User: The target is rhodanese: MWPTTSTNPSTGDCTVPTLSKAVPVTEVPAADPDSARKHFESLLEFETDCWDVHASLEATARNFIVLDVRSPTQYSAGHVGGAENLPHRLISERTLAKYDPEILFVVYCDGPHCNGADRAALQLARLGRRVKKMIGGIEGWKDDGFSLVKD

The starting design is a 90-residue minibinder: SREQRLQNFLRRREVYDQFWYAKQRFADNPEALEEVREANRAMIRYAHDSEIFRRLRRLEYQAFEAGNTDPEAAARILREIRRIAEAADQ

Where does it sit?

Expert: Mainly the binder's first helix, helped by its second, lies across an acidic surface that includes target Glu47, Asp49, Asp143 and Asp144. Among these charges are the target's hydrophobic Leu43, Leu44, Trp51 and Ile135. All structures and binding outcomes here are computed predictions, not measurements.

User: Taking that design as the baseline, what do binder mutations Phe9Trp and Lys23Met do?

Expert: Phe9 packs against target Leu44, Ile135 and the Glu47 to Asp49 loop, while Lys23 forms salt bridges with target Glu139 and Asp143. The pair is expected to reduce affinity sharply. The mutant cannot be placed reliably, so crowding by tryptophan and loss of the lysine's charge are only possible explanations.

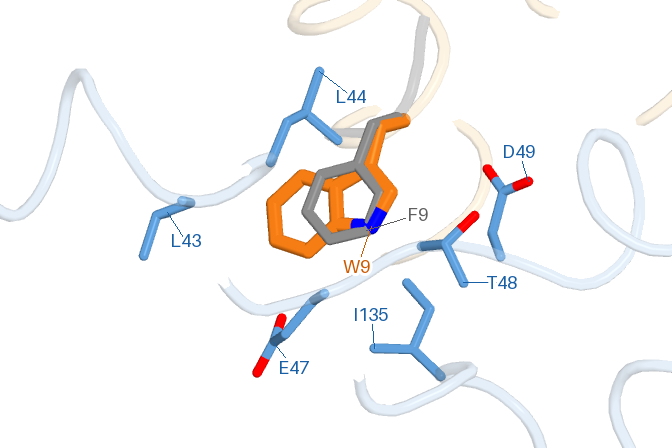
Phe9Trp near target Leu44, Thr48 and Ile135, with the old side chain gray, the new one orange and target residues blue. Each close-up shows one of several predicted models, with close polar atoms joined by dashes; the text counts only contacts that most of the models share.

User: What about Phe9Leu with Arg12Leu? Arg12 pairs with target Asp49 and Asp52 and rests on Trp51.

Expert: That is a predicted loss. Leu9 reaches target Leu43 but leaves Glu47 and Asp49, and Leu12 keeps only packing with Asp49. Binder Asp17 gains a hydrogen bond to target His113, which probably cannot offset losing the ring and the charge.

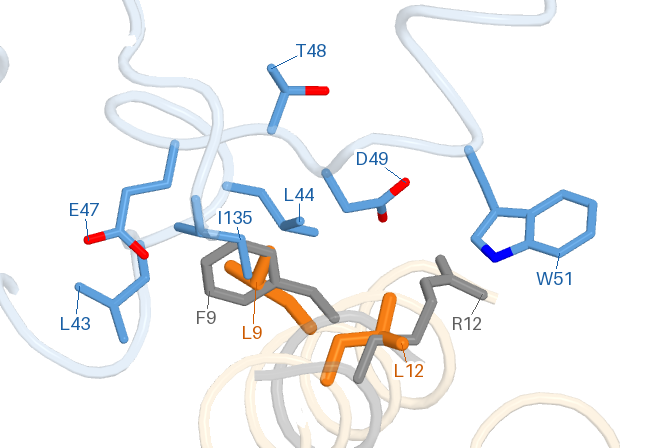
Phe9Leu and Arg12Leu with target Leu44, Asp49, Trp51 and Ile135.

User: Arg45, in the second helix, just grazes target Trp51. How does Arg45Lys fare?

Expert: Predicted affinity is about the same, so the baseline stands. Lysine packs against Trp51 and keeps the positive charge, apparently a near-equivalent swap.

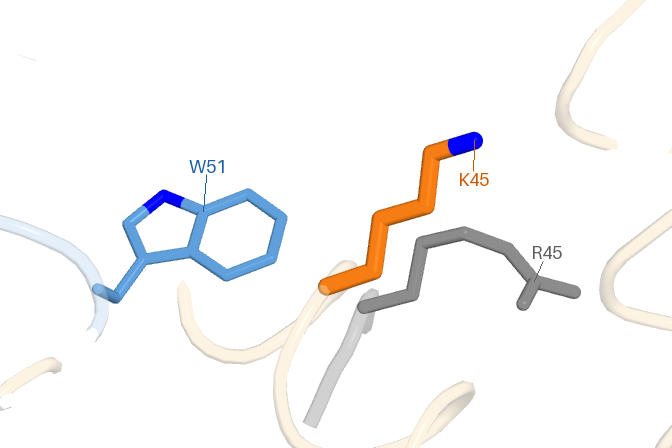
Arg45Lys beside target Trp51.

User: And Arg5Glu, where the arginine pairs with target Asp52?

Expert: It is expected to reduce affinity. The salt bridge disappears and Glu5 only brushes target Leu44. An added negative charge likely suits this acidic surface poorly.

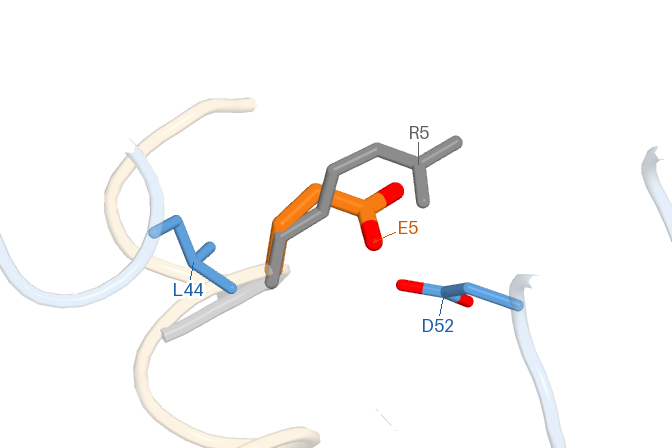
Arg5Glu with target Leu44 and Asp52.

User: Leu10 hardly reaches target Leu43, and Phe19 lies against target Asp143. What follows from Leu10Gln with Phe19Arg?

Expert: A predicted loss. Gln10 stays marginal, while Arg19 keeps the Asp143 contact and adds a salt bridge to target Asp144. These contacts do not explain the result, but they show that an extra charge pair is no guarantee.

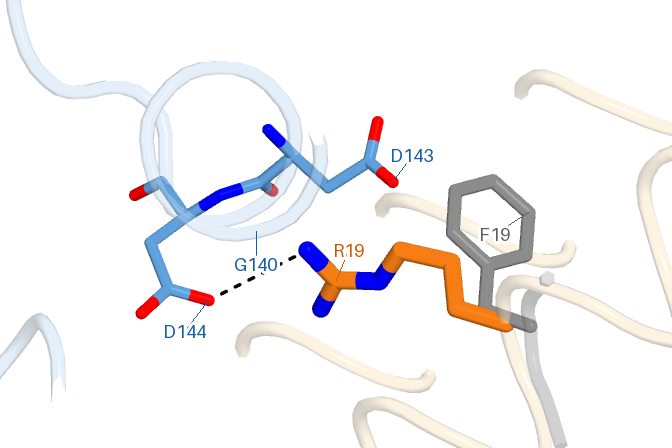
Phe19Arg near target Gly140, Asp143 and Asp144.

User: How about Trp20Tyr with Arg37Gln? Trp20 covers target Pro112 and His113, and Arg37 pairs with target Asp143.

Expert: Together they are expected to enhance affinity, and this mutant becomes the baseline. Tyr20 keeps the same partners, while Gln37 gives up the salt bridge. Binder Tyr16 gains contact with target Asp49 and a hydrogen bond to the Trp51 backbone, though binder Leu6 leaves target Leu44. The helix may settle better, but neither mutation can be credited alone.

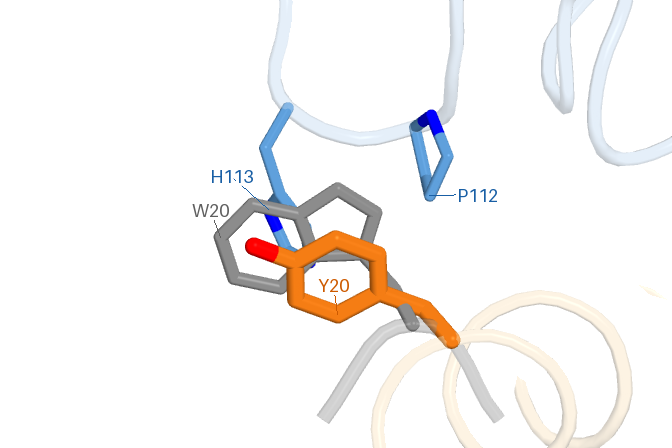
Trp20Tyr against target Pro112 and His113.

User: What do Asn8Thr, Ile44Thr and Arg45Lys do together? Asn8 has no persistent partner, and the other two now rest on target Trp51.

Expert: They bring a predicted gain, and all three enter the baseline. Thr44 hydrogen bonds to target Trp51 and Asp144, Lys45 stays on Trp51, and Thr8 remains unengaged. Tyr16 loses its recent contacts, and Phe9 leaves target Asp49. The new hydrogen bonds are a plausible cause, though this mutant does not isolate them.

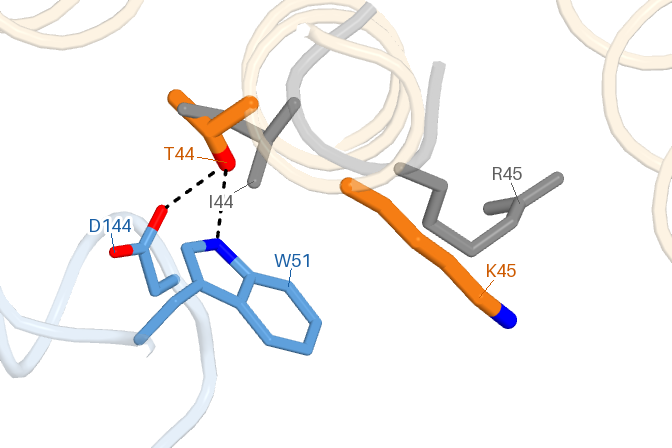
Ile44Thr and Arg45Lys with target Trp51 and Asp144.

User: And Arg12Ile with Tyr16Arg?

Expert: Arg12 pairs with target Asp49 and leans on Trp51. Tyr16 packs against target Cys50, Ile135, Gly136 and Gly140 and hydrogen bonds to Asp144. Replacing both gives a large predicted loss. Ile12 merely touches Asp49, and Arg16 forms a salt bridge with Asp144 but abandons Cys50 and Ile135. Glycines leave room for a flat ring close to the backbone, which a flexible chain may fill poorly.

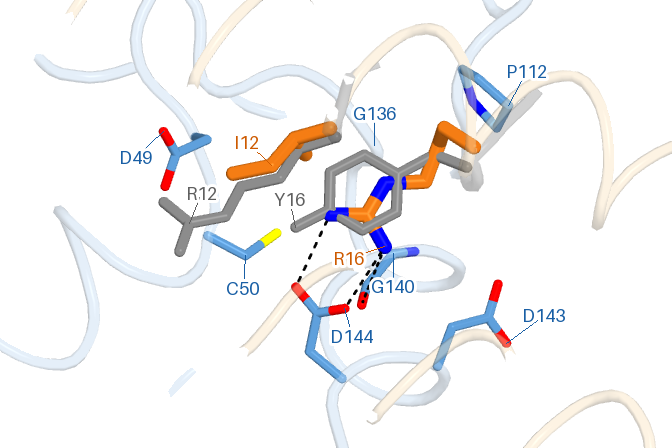
Arg12Ile and Tyr16Arg with target Asp49, Cys50, Gly140 and Asp144.

User: Arg2 pairs with target Glu45, and Phe9 now sits among target Leu43, Leu44, Glu47, Thr48 and Ile135. What of Arg2Tyr with Phe9Tyr?

Expert: This mutant is expected to reduce affinity. Tyr9 keeps that packing and hydrogen bonds to Glu47, while Tyr2 trades its salt bridge for contacts with target Glu41 and Leu44. Either the lost charge or the cost of burying a hydroxyl could be responsible.

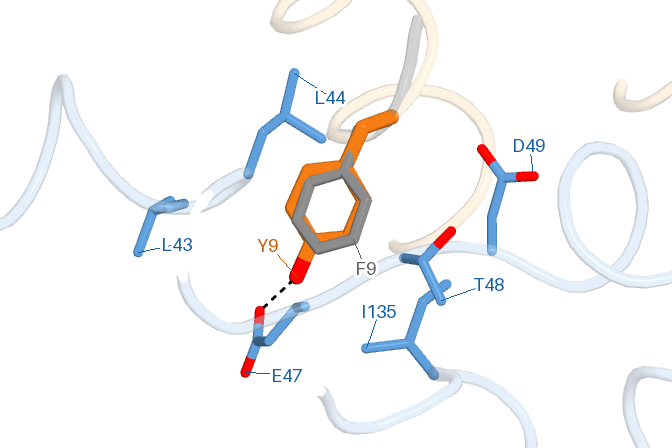
Phe9Tyr among target Leu43, Leu44, Glu47 and Ile135.

User: What happens with Arg12Tyr and Tyr16Leu, replacing the Asp49 salt bridge and the ring over the target's glycines?

Expert: Predicted affinity falls steeply. Tyr12 reaches target Asp49, Trp51 and Ile135 and hydrogen bonds to Asp144, but Leu16 retains only Ile135 and Gly136. A tyrosine one turn away apparently cannot replace the original pair, although the cost cannot be divided between the positions.

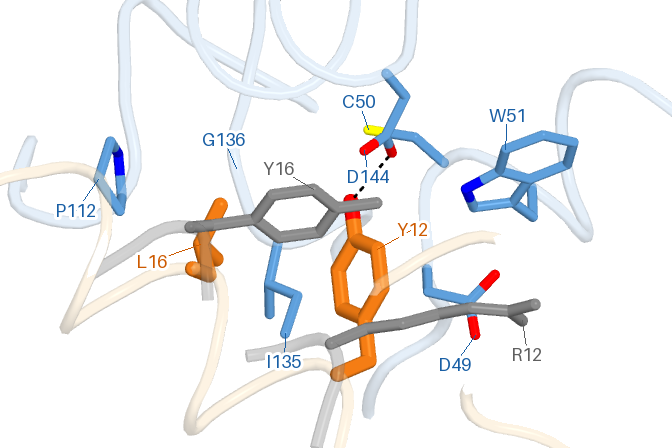
Arg12Tyr and Tyr16Leu with target Asp49, Trp51, Ile135 and Asp144.

User: And Phe9Asn alone, in the patch around target Leu43, Leu44 and Ile135?

Expert: The result is a predicted loss. Asn9 touches only Leu44, and binder Leu6 shifts from target Glu41 to Leu44. A small polar side chain probably leaves this hydrophobic patch poorly covered.

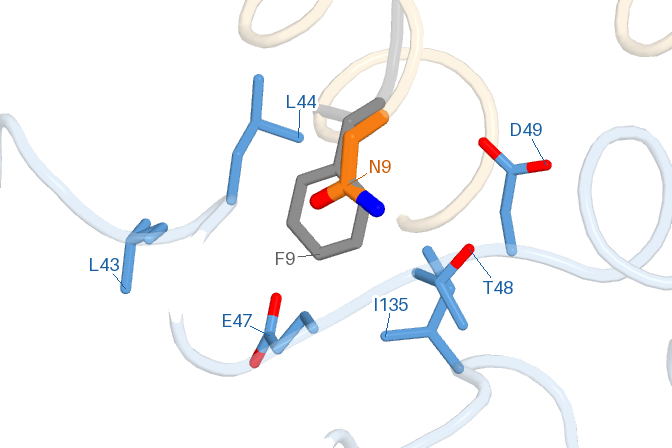
Phe9Asn near target Leu43, Leu44 and Ile135.

User: Thr44 hydrogen bonds to target Trp51 and Asp144. What does Thr44Val do?

Expert: It is expected to reduce affinity. Valine packs on Trp51 without either hydrogen bond. Binder Arg41 also leaves Asp144, while Tyr16 gains a hydrogen bond to the target's Cys50 backbone. Because valine and threonine are so similar in shape, the hydroxyl is probably what matters.

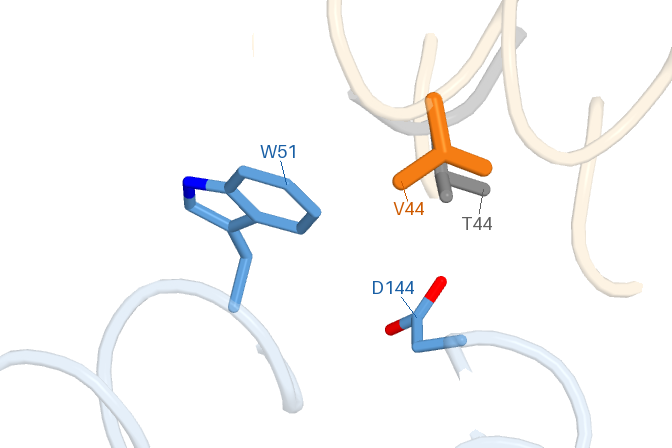
Thr44Val with target Trp51 and Asp144.

User: How about Asp17Glu, where the aspartate hydrogen bonds to target His113?

Expert: No real change is predicted, and it is not carried forward. Glu17 packs against His113 instead, suggesting that the hydrogen bond is not decisive.

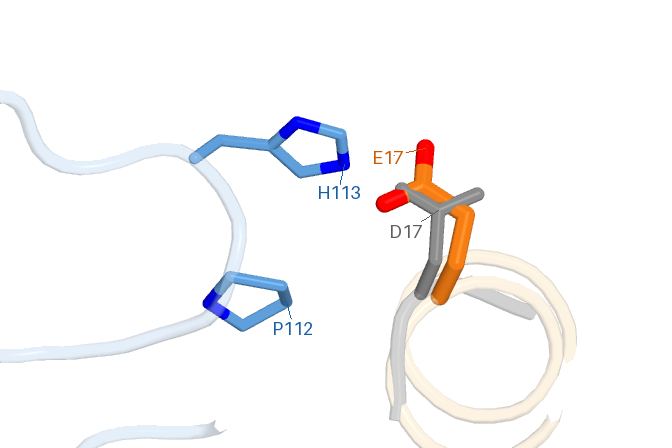
Asp17Glu beside target Pro112 and His113.

User: And Phe19Tyr, at the ring lying against target Asp143?

Expert: Here there is a predicted loss. Tyr19 touches the same residue and its hydroxyl gains no hydrogen bond to the target. The contacts give no clear reason.

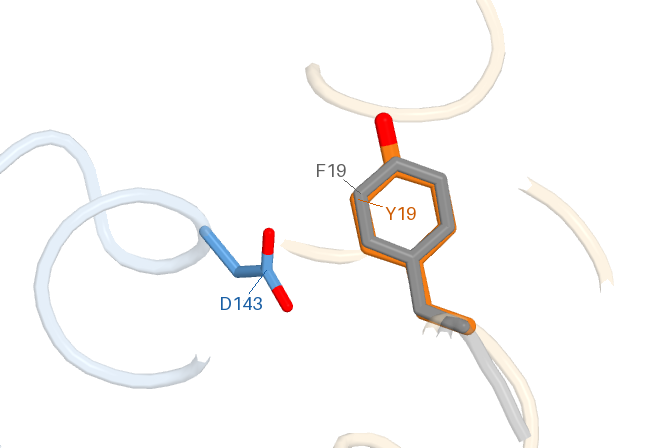
Phe19Tyr beside target Asp143.

User: Leu6 packs against target Glu41 and Leu43, while Arg13 pairs with target Glu47 and touches Ile135. What about Leu6Tyr with Arg13Asn?

Expert: They are expected to reduce affinity greatly. Tyr6 contacts target Leu43 and Leu44 and hydrogen bonds to the Phe40 backbone, but Asn13 keeps only Ile135. The lost charge, the bulkier ring or both may be to blame.

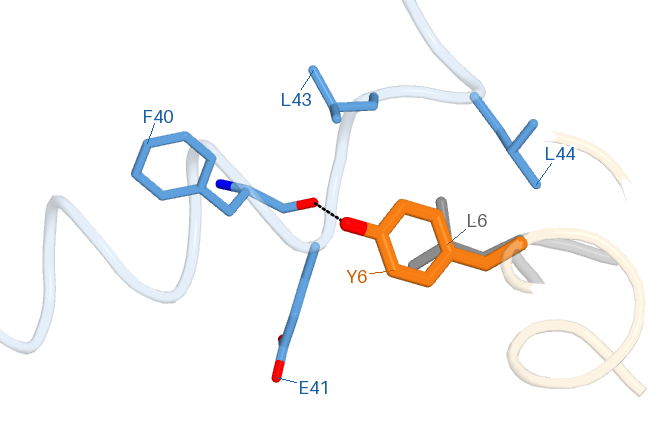
Leu6Tyr with target Phe40, Glu41, Leu43 and Leu44.

User: Asn40 has no lasting contact with the target. What does Asn40Ser do?

Expert: It gives a predicted gain and joins the baseline. Ser40 only grazes target Asp143, and binder Phe19 loses its contact there. The smaller side chain might ease the fit, but the contacts do not establish why.

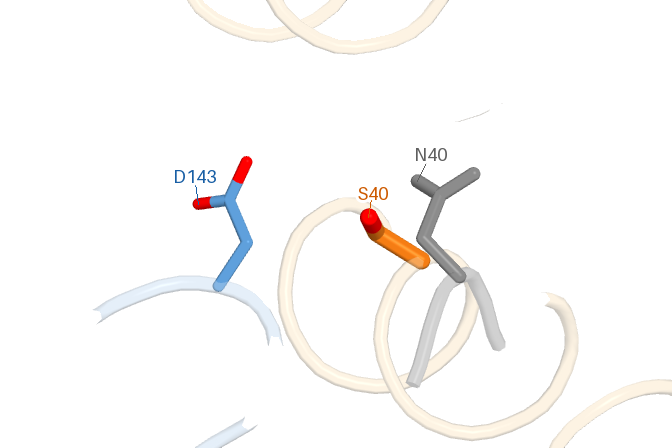
Asn40Ser near target Asp143.

User: Which design is best overall?

Expert: That mutant, which carries Asn8Thr, Trp20Tyr, Arg37Gln, Asn40Ser, Ile44Thr and Arg45Lys. Its interface is confidently modelled, and its predicted affinity is far above that of the start.

Its sequence is: SREQRLQTFLRRREVYDQFYYAKQRFADNPEALEEVQEASRAMTKYAHDSEIFRRLRRLEYQAFEAGNTDPEAAARILREIRRIAEAADQ

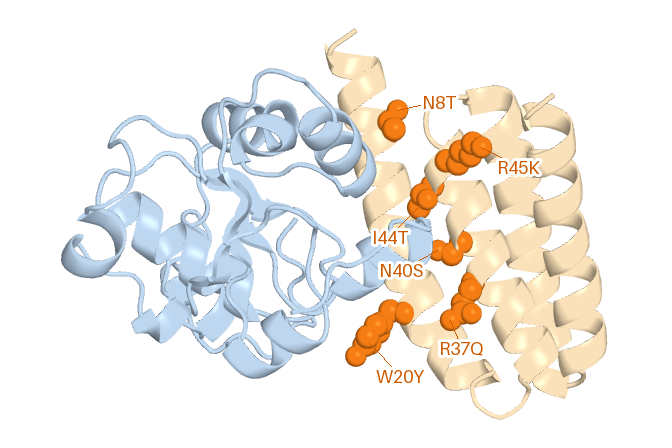
The final complex, with the target pale blue, the binder pale orange and side chains that differ from the start as orange spheres.

User: So what does this target want from a binder?

Expert: The predictions favor hydrophobic anchors flanked by positive charges. Binder Phe9 covers target Leu43, Leu44 and Ile135, with Leu6 alongside. Binder Tyr16 lies over the target's glycines and hydrogen bonds to Asp144, and Tyr20 and Tyr21 meet target His113. At binder position 44, a small hydroxyl-bearing side chain links target Trp51 and Asp144, and serine is favored over asparagine at 40.

Binder Arg2, Arg12 and Lys23 pair with target Glu45, Asp49 and Glu139/Asp143, respectively. These and Arg13 seem worth keeping, though each was only replaced alongside another mutation. Positions 17 and 45 tolerate conservative swaps.

The predictions argue against an acid at binder position 5, a small polar residue at 9, tyrosine at 19, valine at 44, and replacing Arg12 and Tyr16 together. A new salt bridge or hydrogen bond does not reliably pay for the contacts it displaces.